Side-chain preferences of a nanobody against a bacterial DUF2479 protein

A phenylalanine in a surface loop is the landmark of this site on the target, a bacterial DUF2479 domain-containing protein. Glutamates lie to either side of it, and a neighbouring strand offers a threonine. The binder is a nanobody of 113 residues. All structures and outcomes here are computed, so each shift in binding is a prediction rather than a measurement.

Target sequence: MVDRIKLVQNDTGPQIRVVLSDQVTGNPIDLTGATVTLNFREVDGTTALFSRLAFINPEYAPSGIAYIEWEPGDLDVPAGDYEGEIEVVNATGARETIYEKLRFRVREEIA

Starting nanobody: QVQLQESGGGLVQPGGSLRLSCAASGTSISTNQMGWYRQAPGKERELVASINSRGRTGYAESVEGRFTISRDNVKNTLYLQMNSLKPEDTAMYYCRDLEKMSWGQGTQVTVSS

Numbering runs sequentially along each chain, not by an antibody scheme. At the start, the nanobody's CDR2 and Gln33 of CDR1 gather around the target's Phe55, while CDR3 reaches the target's Thr35 and Leu53. Every change is made in the nanobody, and each mutant is built on and compared with the working design, the best one so far.

The first mutant changes Leu98 to Gly in CDR3, where the leucine rests against the target's Thr35. Computed binding goes down. The glycine forms a backbone hydrogen bond to Thr35, but this apparently does not repay the lost side chain or the added flexibility of the loop.

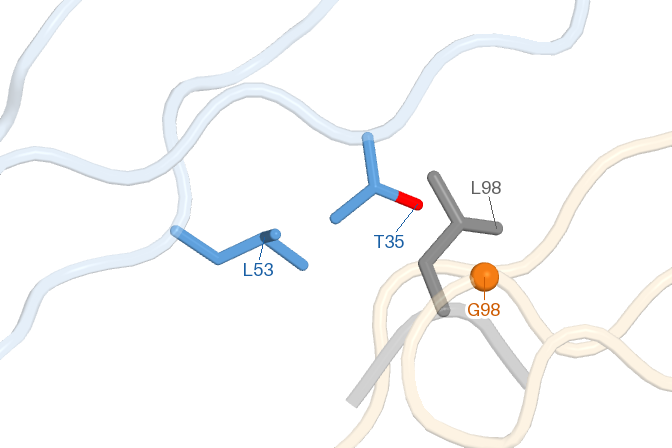
Leu98 to Gly near the target's Thr35 and Leu53, with the old side chain gray, the new residue orange and target residues blue. Only one of the repeated predictions is pictured each time, with dashes for its possible hydrogen bonds; only those that persist from model to model count as bonds in the text.

Gln33 to Leu replaces a residue that lies against the target's Leu53 and Phe55 and hydrogen bonds to the backbone of its Ala54 and Ile56. The change is expected to hurt badly, and the complex cannot be modelled with confidence. Leucine is similar in size but has no amide, so the target's backbone groups probably lose their partner.

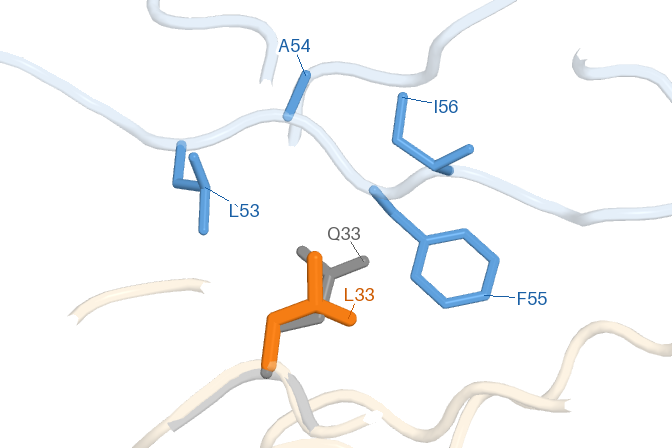
Gln33 to Leu, laid onto the earlier pose, with the target's Leu53, Ala54, Phe55 and Ile56.

Leu98 to Glu is paired with Glu99 to Asp, altering the CDR3 residues that sit on the target's Thr35 and Leu53, respectively. Computed binding goes up, and this becomes the working design. Glu98 only grazes those two target residues and Asp99 only brushes Leu53, so the contacts do not explain the gain. Close hydrophobic packing at 98 seems dispensable.

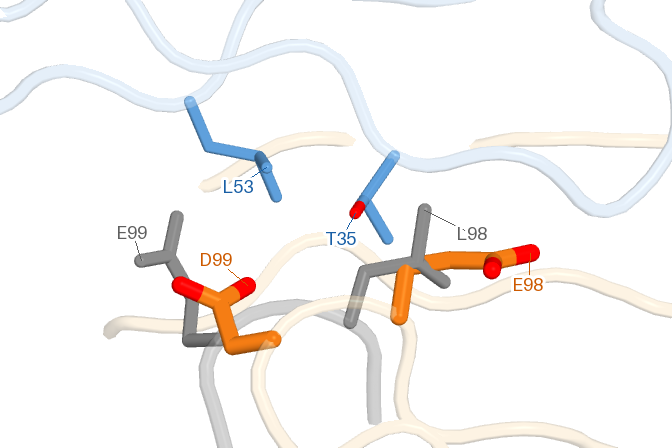
Leu98 to Glu and Glu99 to Asp beside the target's Thr35 and Leu53.

In CDR2, one mutant combines Arg54 to Asn, Thr57 to Ile and Tyr59 to Phe. The arginine hydrogen bonds to the backbone of the target's Thr12; the threonine skims the target's Phe55, and the tyrosine its Asn57, Pro58 and Glu59. Together the changes are expected to help, and all are carried forward. Asn54 now hydrogen bonds to the target's Glu69, Phe59 makes a main-chain hydrogen bond with the target's Glu59, and Ile57 remains peripheral. The new bonds may account for the gain, though no single change can be credited.

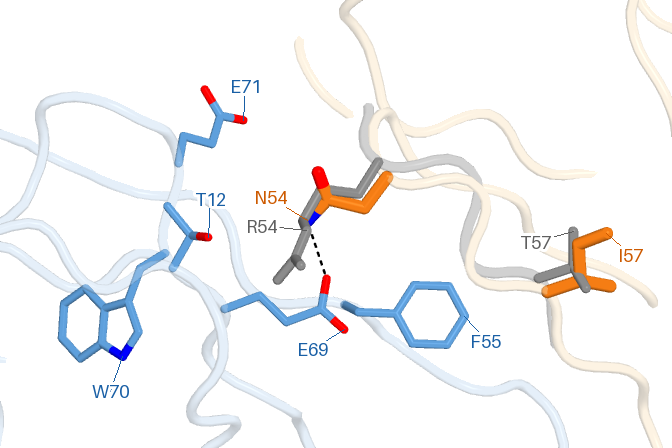
Arg54 to Asn and Thr57 to Ile with the target's Thr12, Phe55, Glu69, Trp70 and Glu71.

Gly58 to Tyr places a ring where CDR2 passes lightly over the target's Phe55, Asn57 and Pro58. Computed binding falls steeply, and no reliable binding geometry emerges. The light contact may reflect a close approach of the two chains that leaves no room for a side chain.

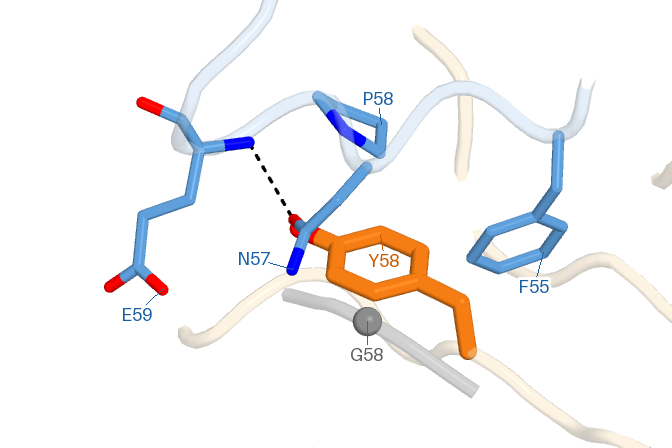
Gly58 to Tyr near the target's Phe55, Asn57, Pro58 and Glu59.

Ser53 to Val, Phe59 to Trp and Asp99 to Thr come together. The serine hydrogen bonds to the target's Glu71, the phenylalanine's main chain bonds to its Glu59, and the aspartate now lies against its Leu53. The combination is expected to hurt considerably. Val53 presses on Glu71 without a hydrogen bond, Trp59 keeps the main-chain bond, and Thr99 hardly reaches Leu53. The nanobody's Gln33 also gains packing against the target's Leu53 and loses its bond to the target's Ile56. The missing hydrogen bonds are plausible causes, but the changes cannot be separated.

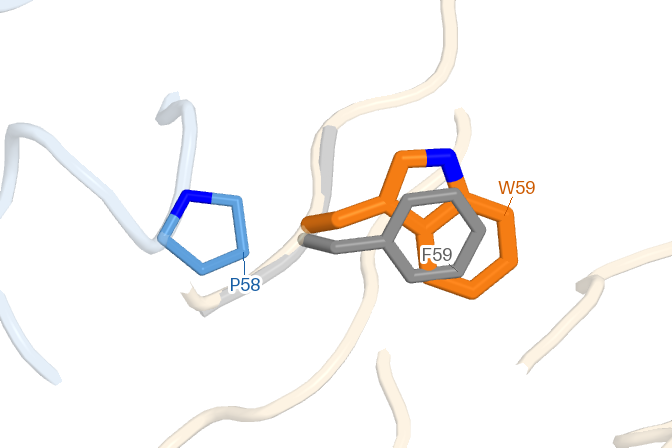
Phe59 to Trp beside the target's Pro58.

Ser50 to Ile alters a residue that nestles against the target's Phe55 and Pro58 and hydrogen bonds to the backbone of its Ile56. Computed binding goes down sharply, with no trustworthy placement of the nanobody. Isoleucine lacks the hydroxyl and is probably too bulky for this enclosed position.

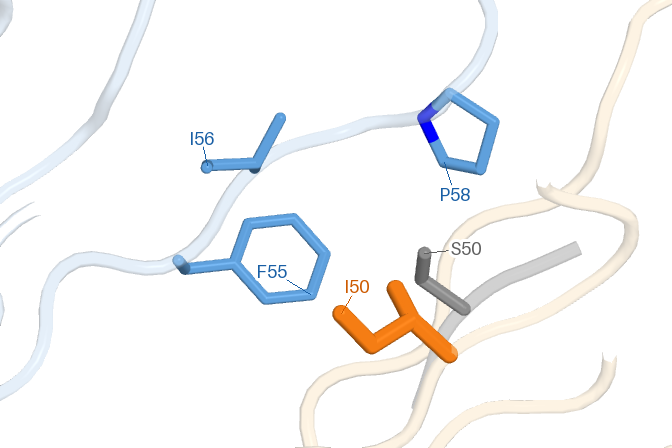
Ser50 to Ile with the target's Phe55, Ile56 and Pro58.

Another mutant changes Ser50 to Thr, Ile51 to Pro and Asp99 to Lys. Besides the serine's contacts, this involves the isoleucine's faint touch on the target's Phe55 and the aspartate's packing against its Leu53. A large loss of binding is predicted, and the arrangement of the complex is uncertain. Threonine retains a hydroxyl, but proline could distort the start of CDR2 and lysine reverses a charge, so threonine's own effect remains unknown.

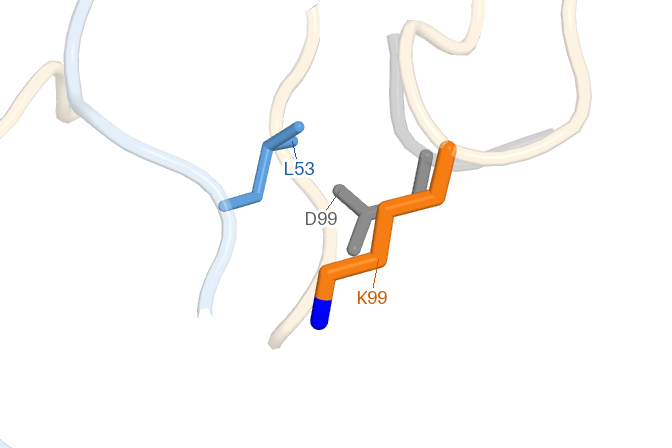
Asp99 to Lys, overlaid on the earlier pose, beside the target's Leu53.

Gln33 to Trp, Ser53 to Arg and Asp99 to Met replace the residues that meet the target's Ala54 to Ile56 stretch, Glu71 and Leu53, respectively. Computed binding drops a long way, leaving no dependable model. Arginine could in principle pair with Glu71, but every new side chain is larger, and tryptophan is unlikely to reproduce the glutamine's bonds to the target backbone.

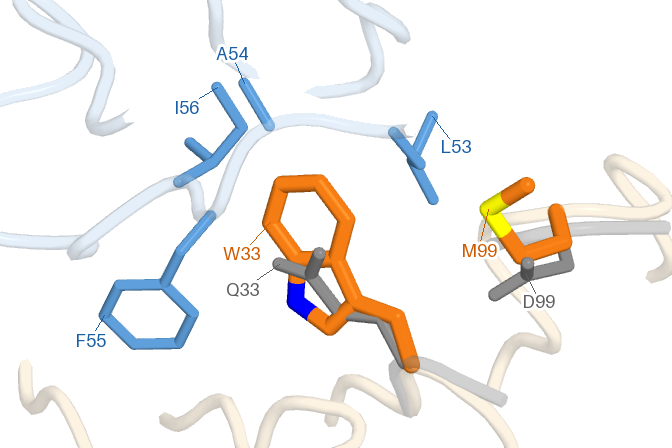
Gln33 to Trp and Asp99 to Met, laid onto the earlier pose, with the target's Leu53, Ala54, Phe55 and Ile56.

Gln33 to Trp also appears with Arg56 to Gly and Arg96 to Leu. Arg56 lies along the target's Phe55 and Glu69, forming a salt bridge with the latter, while Arg96 hydrogen bonds to the backbone of the target's Gly33. These changes are expected to hurt severely, and the docking is unresolved. Polar anchors disappear from every CDR at once, and any of these losses could be responsible.

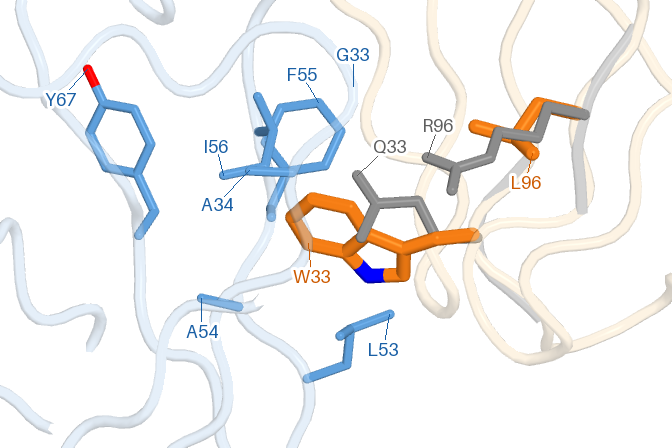
Gln33 to Trp and Arg96 to Leu, overlaid on the earlier pose, near the target's Gly33, Ala34 and Leu53 to Ile56.

Ser50 to Gly removes the side chain that meets the target's Phe55, Ile56 and Pro58. Computed binding goes far down, and the nanobody finds no convincing position. Since glycine cannot crowd anything, this result and the isoleucine one together suggest that the serine's hydroxyl and snug fit matter.

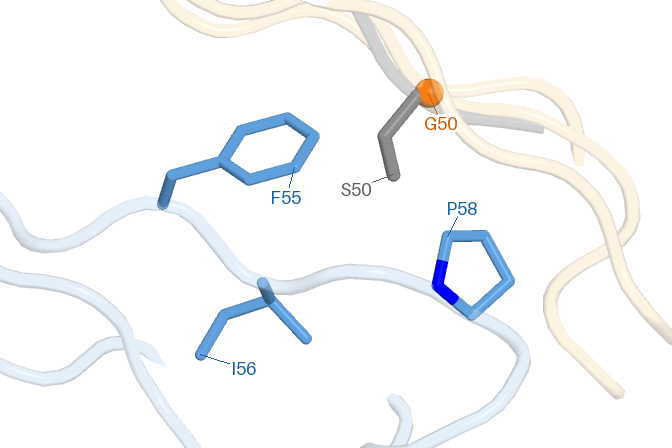
Ser50 to Gly, laid onto the earlier pose, with the target's Phe55, Ile56 and Pro58.

Ser50 to Asp with Arg56 to Pro alters both the serine bonded to the target's Ile56 and the arginine paired with its Glu69. The pair is expected to hurt greatly and yields no credible complex. Aspartate would probably bury a charge, while proline forfeits the salt bridge and constrains the loop.

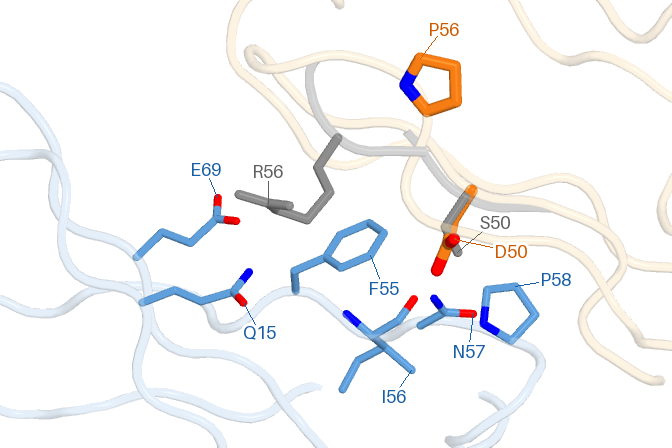
Ser50 to Asp and Arg56 to Pro, overlaid on the earlier pose, near the target's Gln15, Phe55 to Pro58 and Glu69.

Asn52 to Trp replaces a residue that leans on the target's Phe55 and hydrogen bonds to its Glu69. Computed binding declines steeply, and the mutant cannot be placed with confidence. Although an aromatic partner for Phe55 looks attractive, the space seems suited to a compact amide that also reaches the glutamate.

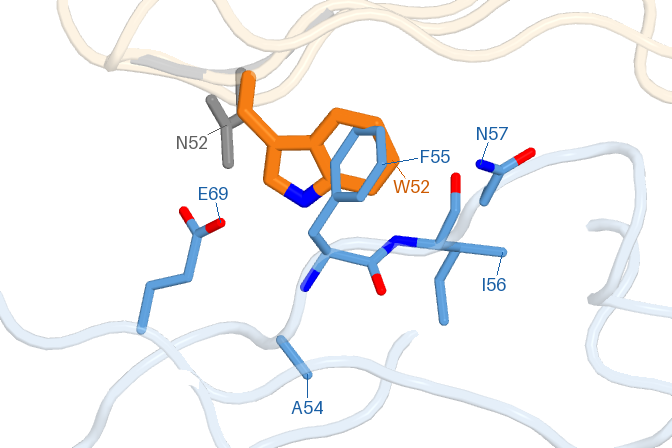
Asn52 to Trp, laid onto the earlier pose, near the target's Ala54 to Asn57 and Glu69.

Gly58 to Ser adds a small side chain at the point that skims the target's Phe55, Asn57 and Pro58. It is expected to hurt a great deal, again without a settled structure. Taken with the tyrosine result, this suggests that glycine is needed for clearance or for the backbone shape it permits.

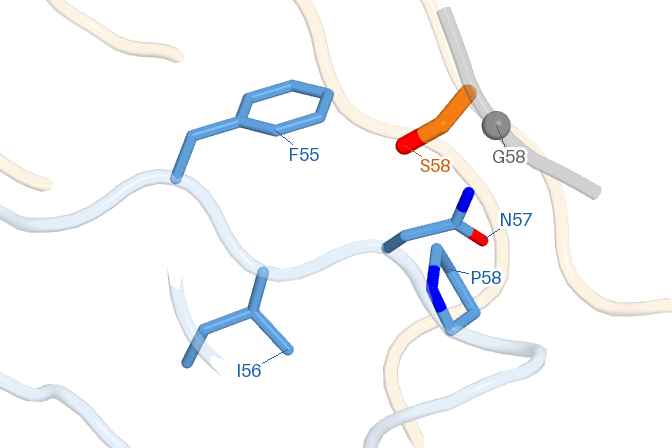
Gly58 to Ser near the target's Phe55, Ile56, Asn57 and Pro58.

Phe59 to Tyr accompanies Lys100 to Tyr. The phenylalanine has its main-chain bond with the target's Glu59, whereas the lysine makes no lasting contact. Computed binding is essentially unchanged, and the working design stands. Tyr59 loses the bond and only grazes the target's Asn57 to Glu59, Tyr100 stays clear, and the nanobody's Glu64 comes near the like-charged target Glu59. Unless the changes offset each other, that main-chain bond appears to contribute little.

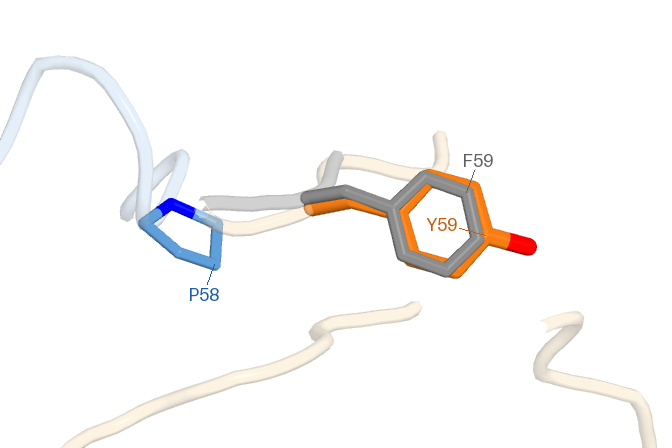
Phe59 to Tyr beside the target's Pro58.

Met101 to Arg changes a CDR3 residue resting on the target's Thr35 and Val89. Computed binding goes up, and the arginine joins the working design. It preserves that packing and adds a hydrogen bond to Thr35. A long chain with a polar tip probably suits a patch that offers both hydrocarbon and hydroxyl.

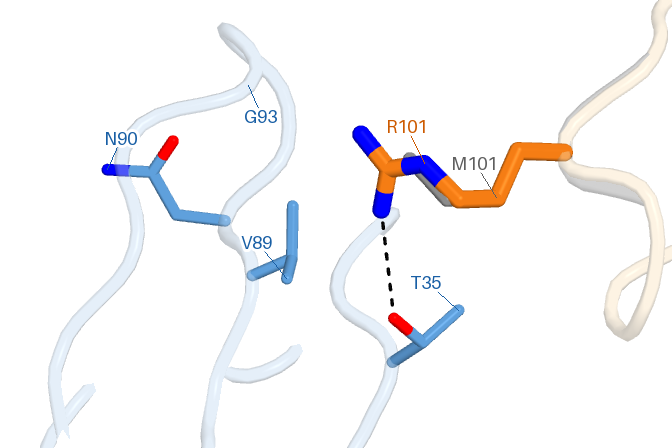
Met101 to Arg with the target's Thr35, Val89, Asn90 and Gly93.

Asn54 to Leu, Phe59 to Leu and Glu98 to Trp replace residues that, in turn, hydrogen bond to the target's Glu69, bond through the main chain to its Glu59, and brush its Thr35 and Leu53. The set is expected to hurt heavily, and no clear binding mode is found. Losing the amide beside Glu69 or crowding CDR3 with tryptophan could each contribute.

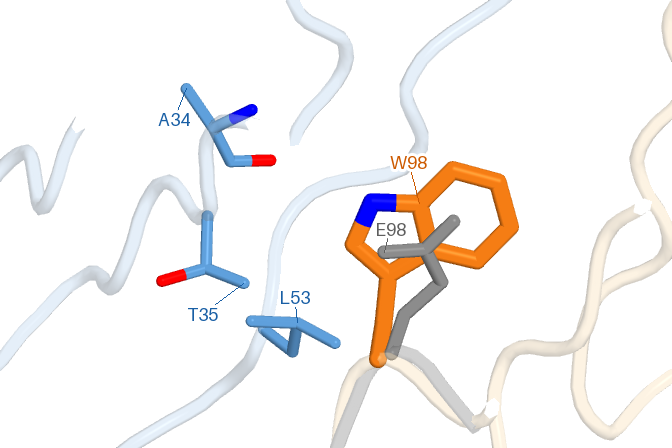
Glu98 to Trp, overlaid on the earlier pose, near the target's Ala34, Thr35 and Leu53.

The best design overall carries Arg54 to Asn, Thr57 to Ile, Tyr59 to Phe, Leu98 to Glu, Glu99 to Asp and Met101 to Arg. Its computed binding is far above that of the start, and its interface is modelled with confidence, although its Glu61 lies near the like-charged target Glu59.

Final nanobody: QVQLQESGGGLVQPGGSLRLSCAASGTSISTNQMGWYRQAPGKERELVASINSNGRIGFAESVEGRFTISRDNVKNTLYLQMNSLKPEDTAMYYCRDEDKRSWGQGTQVTVSS

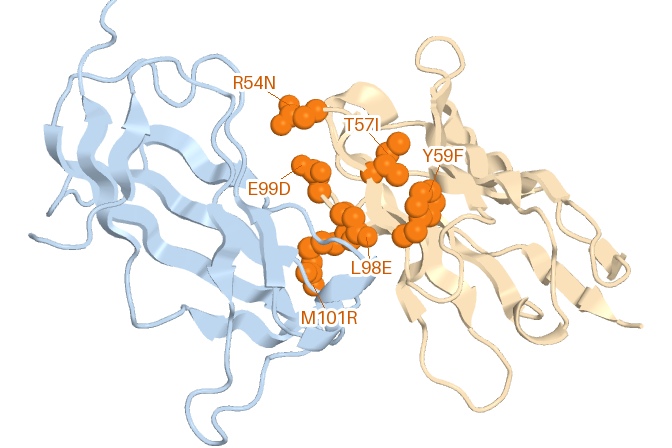
The whole final complex, with the target pale blue, the nanobody pale orange and side chains that differ from the start as orange spheres.

The predictions favor a binder that surrounds the target's Phe55 with closely fitting polar residues. The nanobody's Gln33 and Ser50 bond to the adjacent target backbone, Asn52 links Phe55 with the target's Glu69, and position 58 is best left as glycine. Hydrogen-bond donors at nanobody positions 53, 54 and 56 suit the target's Glu69 and Glu71, and Arg96 serves the backbone of its Gly33, though these positions are varied only in combination. In CDR3, the predictions favor arginine at 101, over the target's Thr35 and Val89, and accept acidic residues at 98 and 99. They argue against glycine at 98, hydrophobic replacements at 33, 50 or 52, removal of the serine side chain at 50, and even a small addition at 58.